The target is a PilZ domain-containing protein from Gammaproteobacteria.

Target sequence: MRQHDRIAFRSMFRIRVHDAASGALIGYAADVSESGLKLRCDVLLEVDSLLDLRLRMRDREDRMRVAEVKMRCVWARENAQTGQYEAGLKLELPSVTFNELMNELRAGRRTPAPG

Starting nanobody, numbered sequentially along the chain: EVQLVESGGGLVQPGGSLRLSCAASGFNFSRHGMYWVRQAPGKGLEWVATIIGSRGSTYYVDSVKGRFTISRDNAKKSLYLQMNSLRAEDTAVYYCARLGGGINYPIPEDLNFPYRGQGTLVTVSS

Folding the sequences together gives this model.
């Protein structure tokens, strides 16, 4: 057992991040925790802004999982070499659908518990 | 309160130049992408140019590429549009604008900006 259970979610389950109001894809989650995520994107996010986002991921059974979240942008930065942006986002409010998505991510890294 | 005030419009002959300015206040100017949009008489809004990011990445509608230059001075909280080689089709009211959400798109799809000034008229005519 070499891999640790606390690693960044760079797995086969890519989490797409959408602006909930417009539906536009703004980027991908690079790291996810119980309280937030790190976003890689082509748009500049305003620090301290509240964002309504929709997270989309296909699970192991190829079913679309969707999480609705309100997140605060805690930090944002530019990568001068790639022209892309990164942002740290923190849940502003608890989200049942985010918790369900997190449970799917944890189950996808291990054999799911029976029923 | 967010305020955007445009200036620098006027009457100019084809081939001439104008420089538009926009004074911004009431928000953290440097943290926001800024936009120029225009409205020709009897027509809808058209996106013209965008400047975003700390590097000042710029984007232009095809019809103005090579002729117009968007720039900003974050210390003065000012946005500019240098317009060269003006054509009759550039005649419009020009608006300085900012998006309302926390996401600064390089090319905006919805031109109904919640924050824009009263505009400055540019007339290109012989």
């Amino acid at each position: 057992m070499r891999q640790h259970d606390r690693i960044a979610f760079r797995s086969m389950f890519r989490i797409r991040v959408h602006d909930a109001a417009s539906g536009a894809l703004i980027g991908y989650a690079a790291d996810v925790s119980e309280s937030g995520l790190k976003l890689r994107c082509d748009v500049l996010l305003e620090v301290d802004s509240l964002l309504d986002l929709r997270l989309r991921m296909r699970d192991r059974e190829d079913r679309m999982r969707v999480a609705e979240v309100k997140m605060r942008c805690v930090w944002a930065r530019e990568n001068a070499q790639t022209g892309q942006y990164e942002a740290g986002l923190k849940l502003e409010l608890p989200s049942v659908t985010f918790n369900e998505l997190m449970n799917e991510l944890r189950a996808g890294r291990r054999t799911p518990a029976p029923g | 309160e967010v305020q955007l005030v445009e200036s620098g419009g006027g009457l100019v002959q084809p081939g001439g130049s104008l420089r538009l300015s926009c004074a911004a206040s009431g928000f953290n100017f440097s943290r926001h992408g800024m936009y120029w949009v225009r409205q020709a008489p009897g027509k809808g809004l058209e996106w013209v140019a965008t400047i975003i990011g700390s590097r000042g990445s710029t984007y232009y509608v095809d019809s103005v590429k090579g002729r117009f230059t968007i720039s900003r001075d974050n210390a003065k909280k000012s946005l500019y549009l240098q317009m060269n080689s003006l054509r009759a089709e550039d005649t419009a009211v020009y608006y300085c604008a900012r998006l309302g959400g926390g996401i600064n798109y390089p090319i905006p799809e919805d031109l109904n900006f919640p924050y824009r000034g009263q505009g400055t008229l540019v007339t290109v005519s012989s």

All structures here are computed, so every effect on binding is a prediction rather than a measurement.

The first mutant pairs R55N in the binder's CDR2 with I103R in CDR3. The starting design has no reliable placement on the target, so the old residues' contacts are unknown. The swaps are predicted to compromise affinity. The mutant cannot be placed reliably either, and the start remains the incumbent.

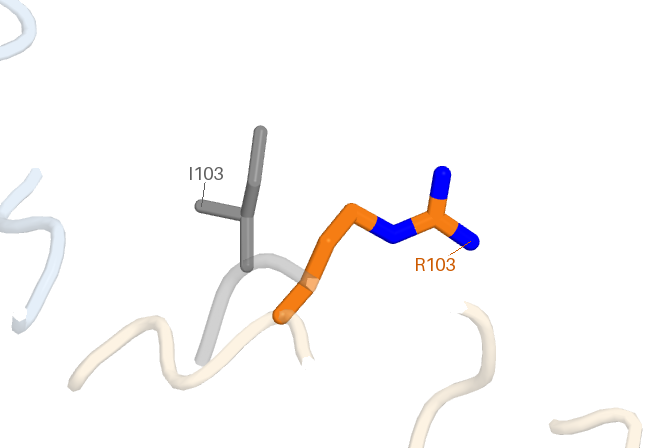
I103R, with the old binder overlaid on the new pose, the old side chain gray and the new orange; target residues, otherwise blue, are too distant to appear. Each close-up shows one of several predicted models, with close polar atoms joined by dashes; the text follows the consensus of the predictions, so the two can differ.

I103S and Y105K replace two large CDR3 side chains, again with no known partners. Bottom line on this pair: poorer predicted binding. Both positions lose hydrophobic character, but the pose is too uncertain to say whether that is the cause.

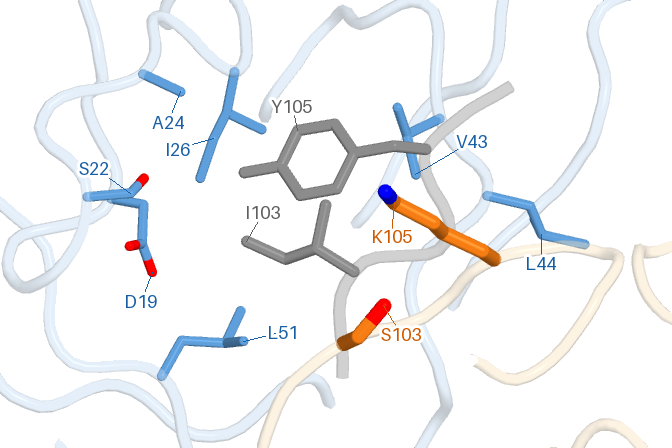
I103S and Y105K near target D19, A24, I26 and V43.

R55V and N104V put valines in place of a charged CDR2 residue and a polar CDR3 residue, neither with assignable contacts. This mutant's affinity is estimated to be lower than the incumbent's. No dependable pose emerges to explain why.

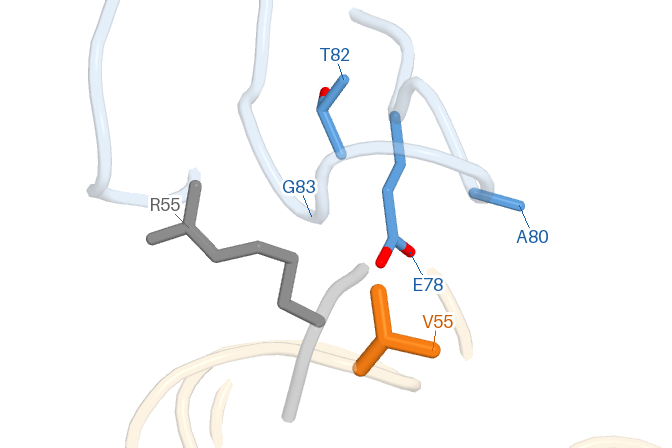
R55V near target E78 and A80, with the old binder overlaid on the new pose.

R31A and H32R shift an arginine one position along CDR1, whose contacts are so far undefined. The double swap is predicted to boost affinity and becomes the incumbent. The binder now has a credible pose, with its R32 forming a salt bridge to target E46 and its A31 grazing target L44. The charge pair plausibly helps anchor the loop, though neither swap is tested alone.

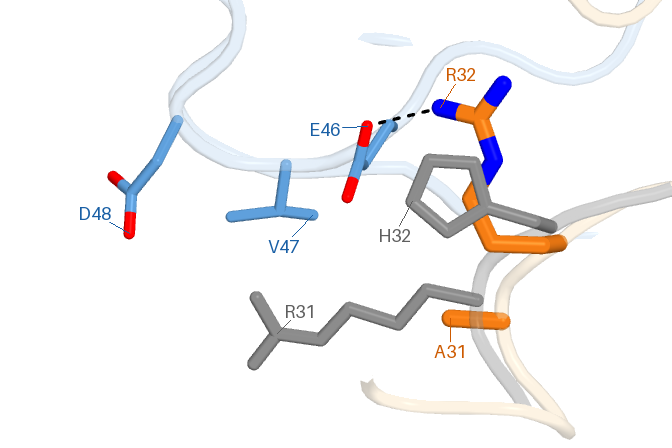
R31A and H32R beside target E46, V47 and D48.

G33A adds a methyl group at a CDR1 position with no lasting target contact, while I103L reshapes a side chain resting against target D19, I26, V43 and L51. Bottom line: greatly improved binding in the model, and both swaps carry forward. Binder L103 keeps those partners and adds target L45, while binder A33 makes no consistent contact. Elsewhere, binder I52 gains contact with target L44, and binder Y105 loses target I26. A better hydrophobic fit or a stiffer CDR1 could each account for the gain.

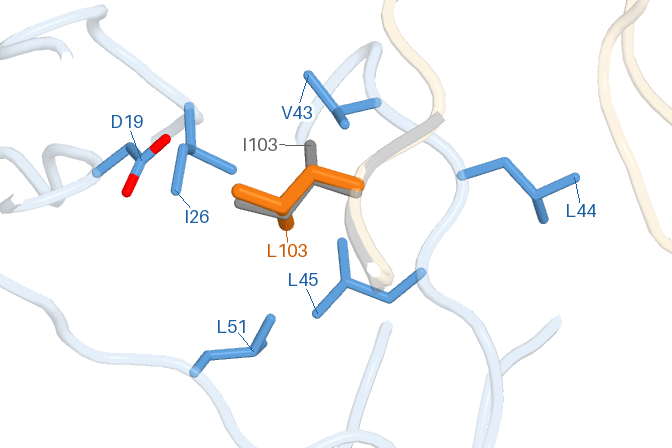
I103L among target D19, I26, V43, L45 and L51.

The next mutant carries R55Q and G102T. Binder R55 lies against target E78 in a salt bridge, and binder G102 shares a backbone hydrogen bond with target E46. Affinity is estimated to fall far below the incumbent's. The pose becomes uncertain. Glutamine cannot supply the charge, and a branched threonine may crowd the close approach of the two backbones.

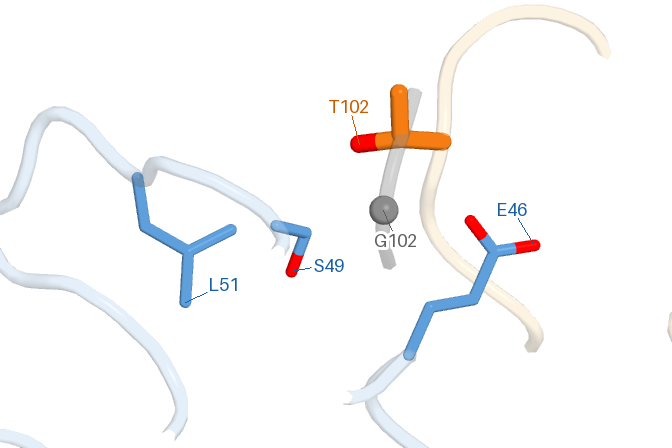
G102T near target E46, S49 and L51.

S54F and Y105F each remove a hydroxyl. Binder S54 hydrogen-bonds to target E78 through both backbone and side chain, and binder Y105 leans on target A24 and V43. The swaps are predicted to compromise affinity severely. New contacts cannot be assigned with confidence. A bulky ring seems a poor replacement for a small donor beside a carboxylate, although the tyrosine hydroxyl may matter too.

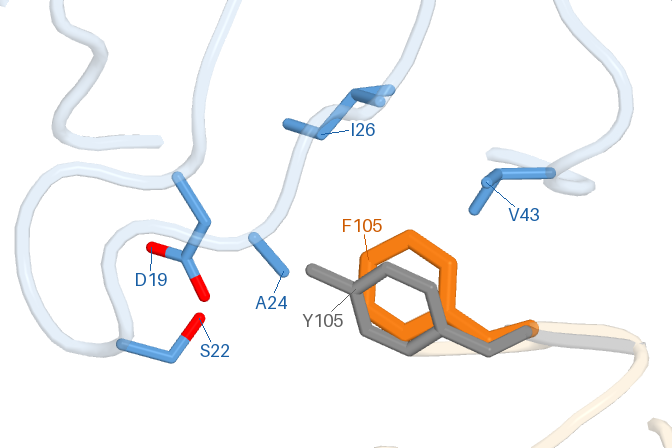
Y105F overlaid on the incumbent's pose, near target D19, S22, A24 and V43.

G53R and N104M come next. Binder G53 only brushes target L44, E78 and Y85, whereas binder N104 packs against target L44 and hydrogen-bonds to its backbone through both main chain and side chain. Bottom line on these swaps: much poorer predicted binding. M104 keeps the main-chain bond and touches target L44, L45 and E46, but loses the side-chain bond. Binder R53 meets target L44, while binder I52 loses target Y85 and binder S54 loses both bonds to target E78. Arginine may be displacing CDR2, and the extra packing apparently cannot repay the lost hydrogen bonds.

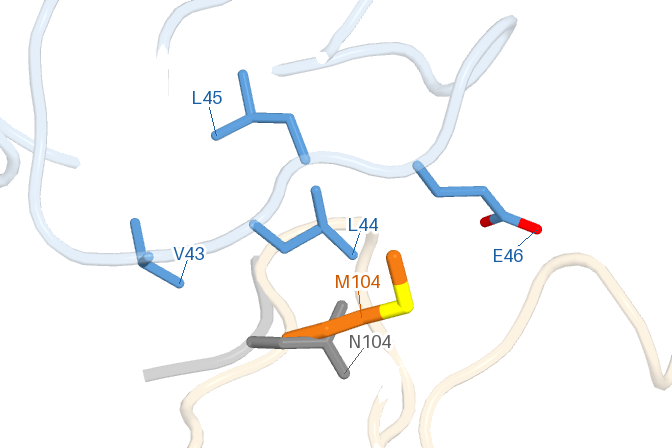
N104M alongside target V43, L44, L45 and E46.

N104R and Y105R replace the binder's amide at target L44 and its ring at target A24 and V43. Estimated affinity is far lower than the incumbent's. The mutant has no settled pose, perhaps because two long, charged side chains suit this largely nonpolar surface poorly.

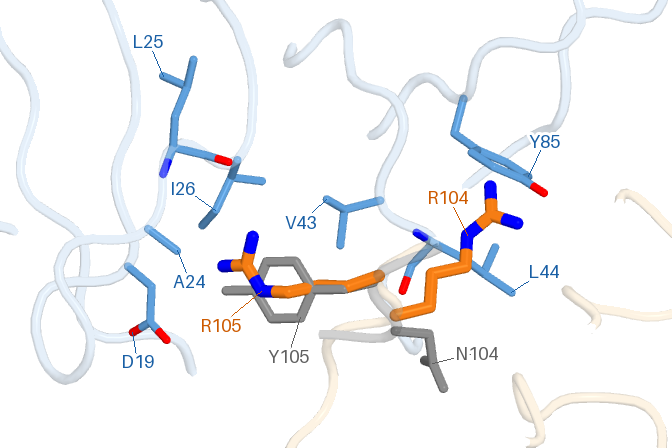
N104R and Y105R overlaid on the incumbent's pose, near target D19, A24, V43 and L44.

R32I removes the binder's salt bridge and packing with target E46, and Y105W enlarges the ring lying on target A24 and V43. Together they sharply compromise modeled affinity. No trustworthy pose remains. The missing charge is a likely contributor, and the indole may also be too large for the site.

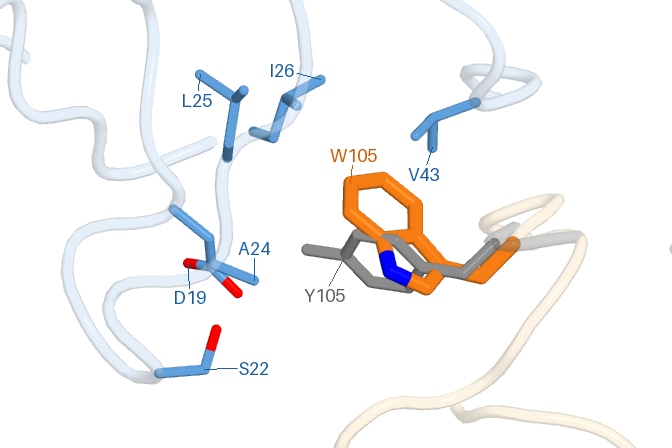
Y105W overlaid on the incumbent's pose, near target S22, A24, I26 and V43.

R32S and G102Y alter two binder residues that hold target E46, one by its side chain and the other by its backbone. Bottom line: binding is expected to be much poorer. The binder's placement is again unresolved. Serine cannot replace the charge pair, and tyrosine may obstruct the backbone pairing that glycine permits.

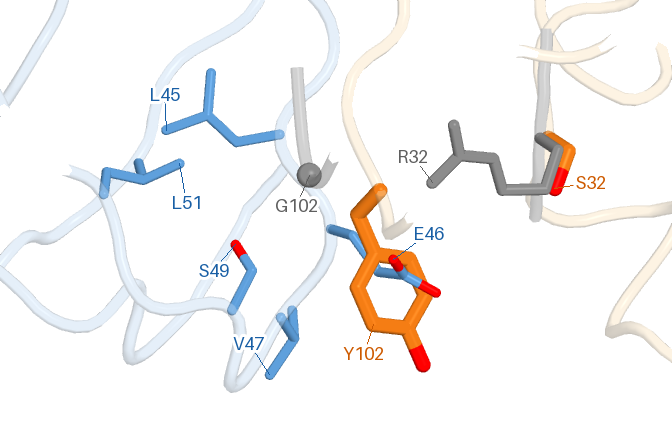
R32S and G102Y overlaid on the incumbent's pose, near target E46, S49 and L51.

G102W and L103Y introduce adjacent aromatics where the binder bonds to the backbone of target E46 and nestles among target D19, I26, V43, L45 and L51. This mutant's affinity is estimated to be far below the incumbent's. Its contacts cannot be read reliably, but crowding is a reasonable inference. Threonine, tyrosine and tryptophan at binder position 102 all accompany large losses, though always alongside another swap.

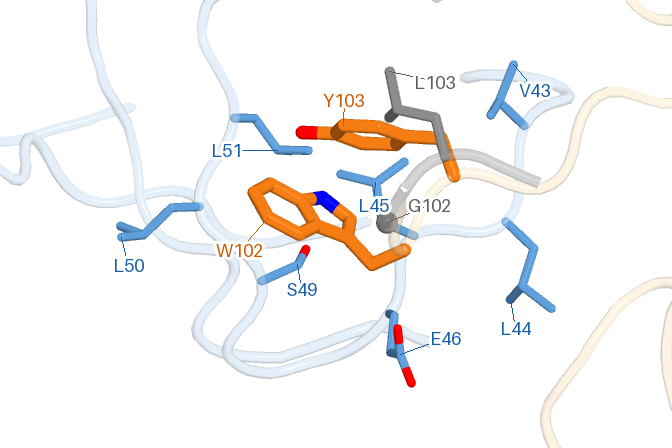
G102W and L103Y overlaid on the incumbent's pose, near target V43, L45, E46 and L51.

L103I restores the original isoleucine at that same patch, and D110G removes a CDR3 carboxylate with no persistent target contact. The pair is predicted to boost affinity, making this the new incumbent. Binder I103 keeps target D19, I26, V43 and L51 but gives up L45, and binder G110 has no steady partner. Binder Y105 gains a hydrogen bond to target S22 and regains target I26, while binder I52 loses target Y85. Glycine may let CDR3 settle differently. The result also hints that the earlier gain owes more to G33A than to leucine, although no mutant isolates either.

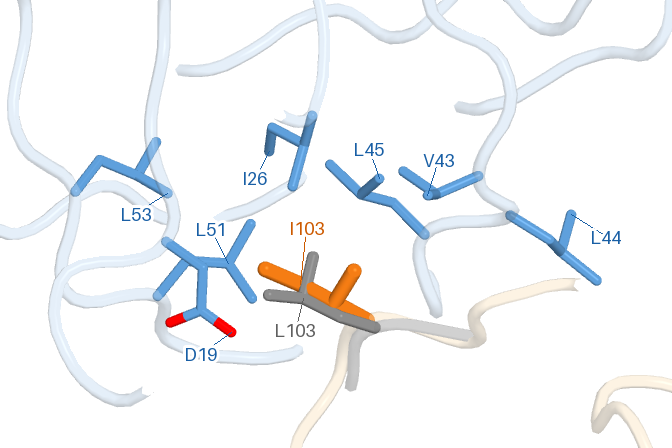
L103I among target D19, I26, V43, L45 and L51.

R32Y replaces the binder's salt-bridge partner for target E46, and P114A replaces a CDR3 proline that makes no stable target contact. Bottom line on this mutant: far poorer computed binding. It lacks a convincing pose, as do the isoleucine and serine mutants at binder position 32. Lost positive charge is their common feature, though removing proline could also loosen the loop.

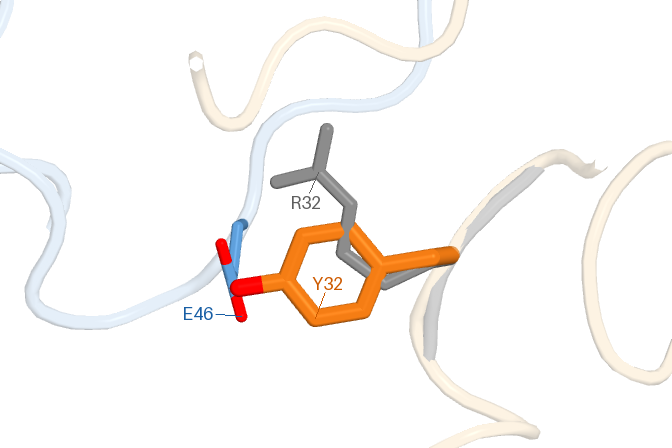
R32Y overlaid on the incumbent's pose, beside target E46.

L99I and L111I move the branch point of two CDR3 side chains. Binder L99 has no regular target contact, and binder L111 just skims target S22. Affinity is estimated to be much lower than the incumbent's. The contacts are essentially unchanged and do not explain the drop; an effect on the loop's own shape is possible.

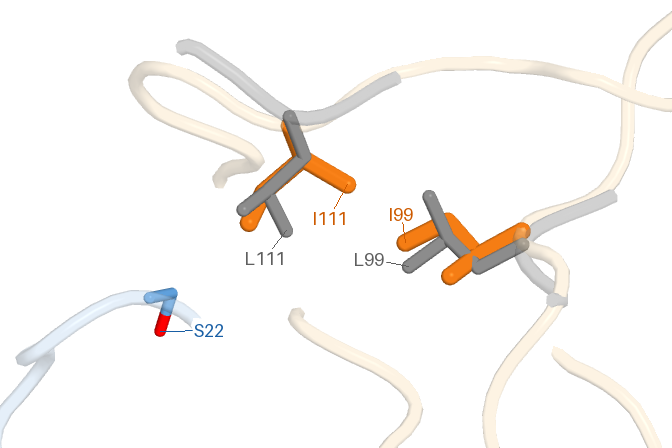
L99I and L111I, shown with target S22.

The best design overall carries R31A, H32R, G33A and D110G. It is predicted to bind far better than the start, with moderate confidence in its interface.

Final sequence: EVQLVESGGGLVQPGGSLRLSCAASGFNFSARAMYWVRQAPGKGLEWVATIIGSRGSTYYVDSVKGRFTISRDNAKKSLYLQMNSLRAEDTAVYYCARLGGGINYPIPEGLNFPYRGQGTLVTVSS

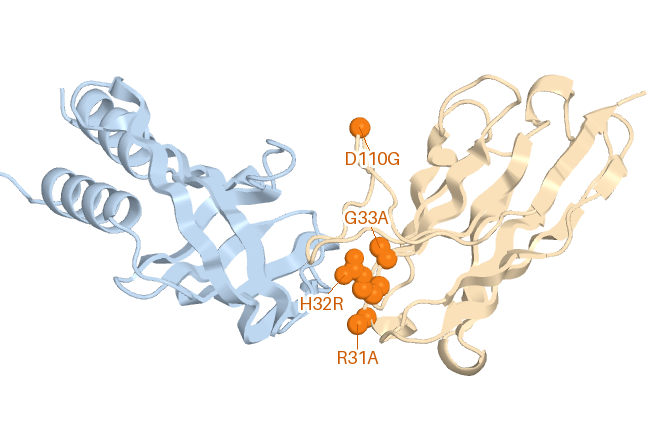
The final complex, with the target pale blue, the binder pale orange and side chains that differ from the start as orange spheres.

The predictions favor a binder whose CDR3 pairs backbone to backbone with target L44 and E46. That means glycine at binder position 102 for close approach, and asparagine at 104 for an extra hydrogen bond to target L44. Between them, isoleucine or leucine at 103 covers target I26, V43 and L51 beside D19. Binder Y105 packs against target A24, I26 and V43 and hydrogen-bonds to D19 and S22, while binder P106 rests on target D42 and V43.

Around this core, target E46 favors arginine at binder position 32, and target E78 favors the small donor of binder S54, with binder R55 alongside. Binder I52 adds hydrophobic contact with target L44.

Because every mutant carries two swaps, these individual preferences remain inferences. The models disfavor losing the charge at binder position 32, adding bulk at 53, 54 or 102, and putting polar, charged or aromatic residues at 103. They also disfavor the replacements tried for binder R55, N104 and Y105, and even the conservative pair L99I and L111I, which hardly contacts the target.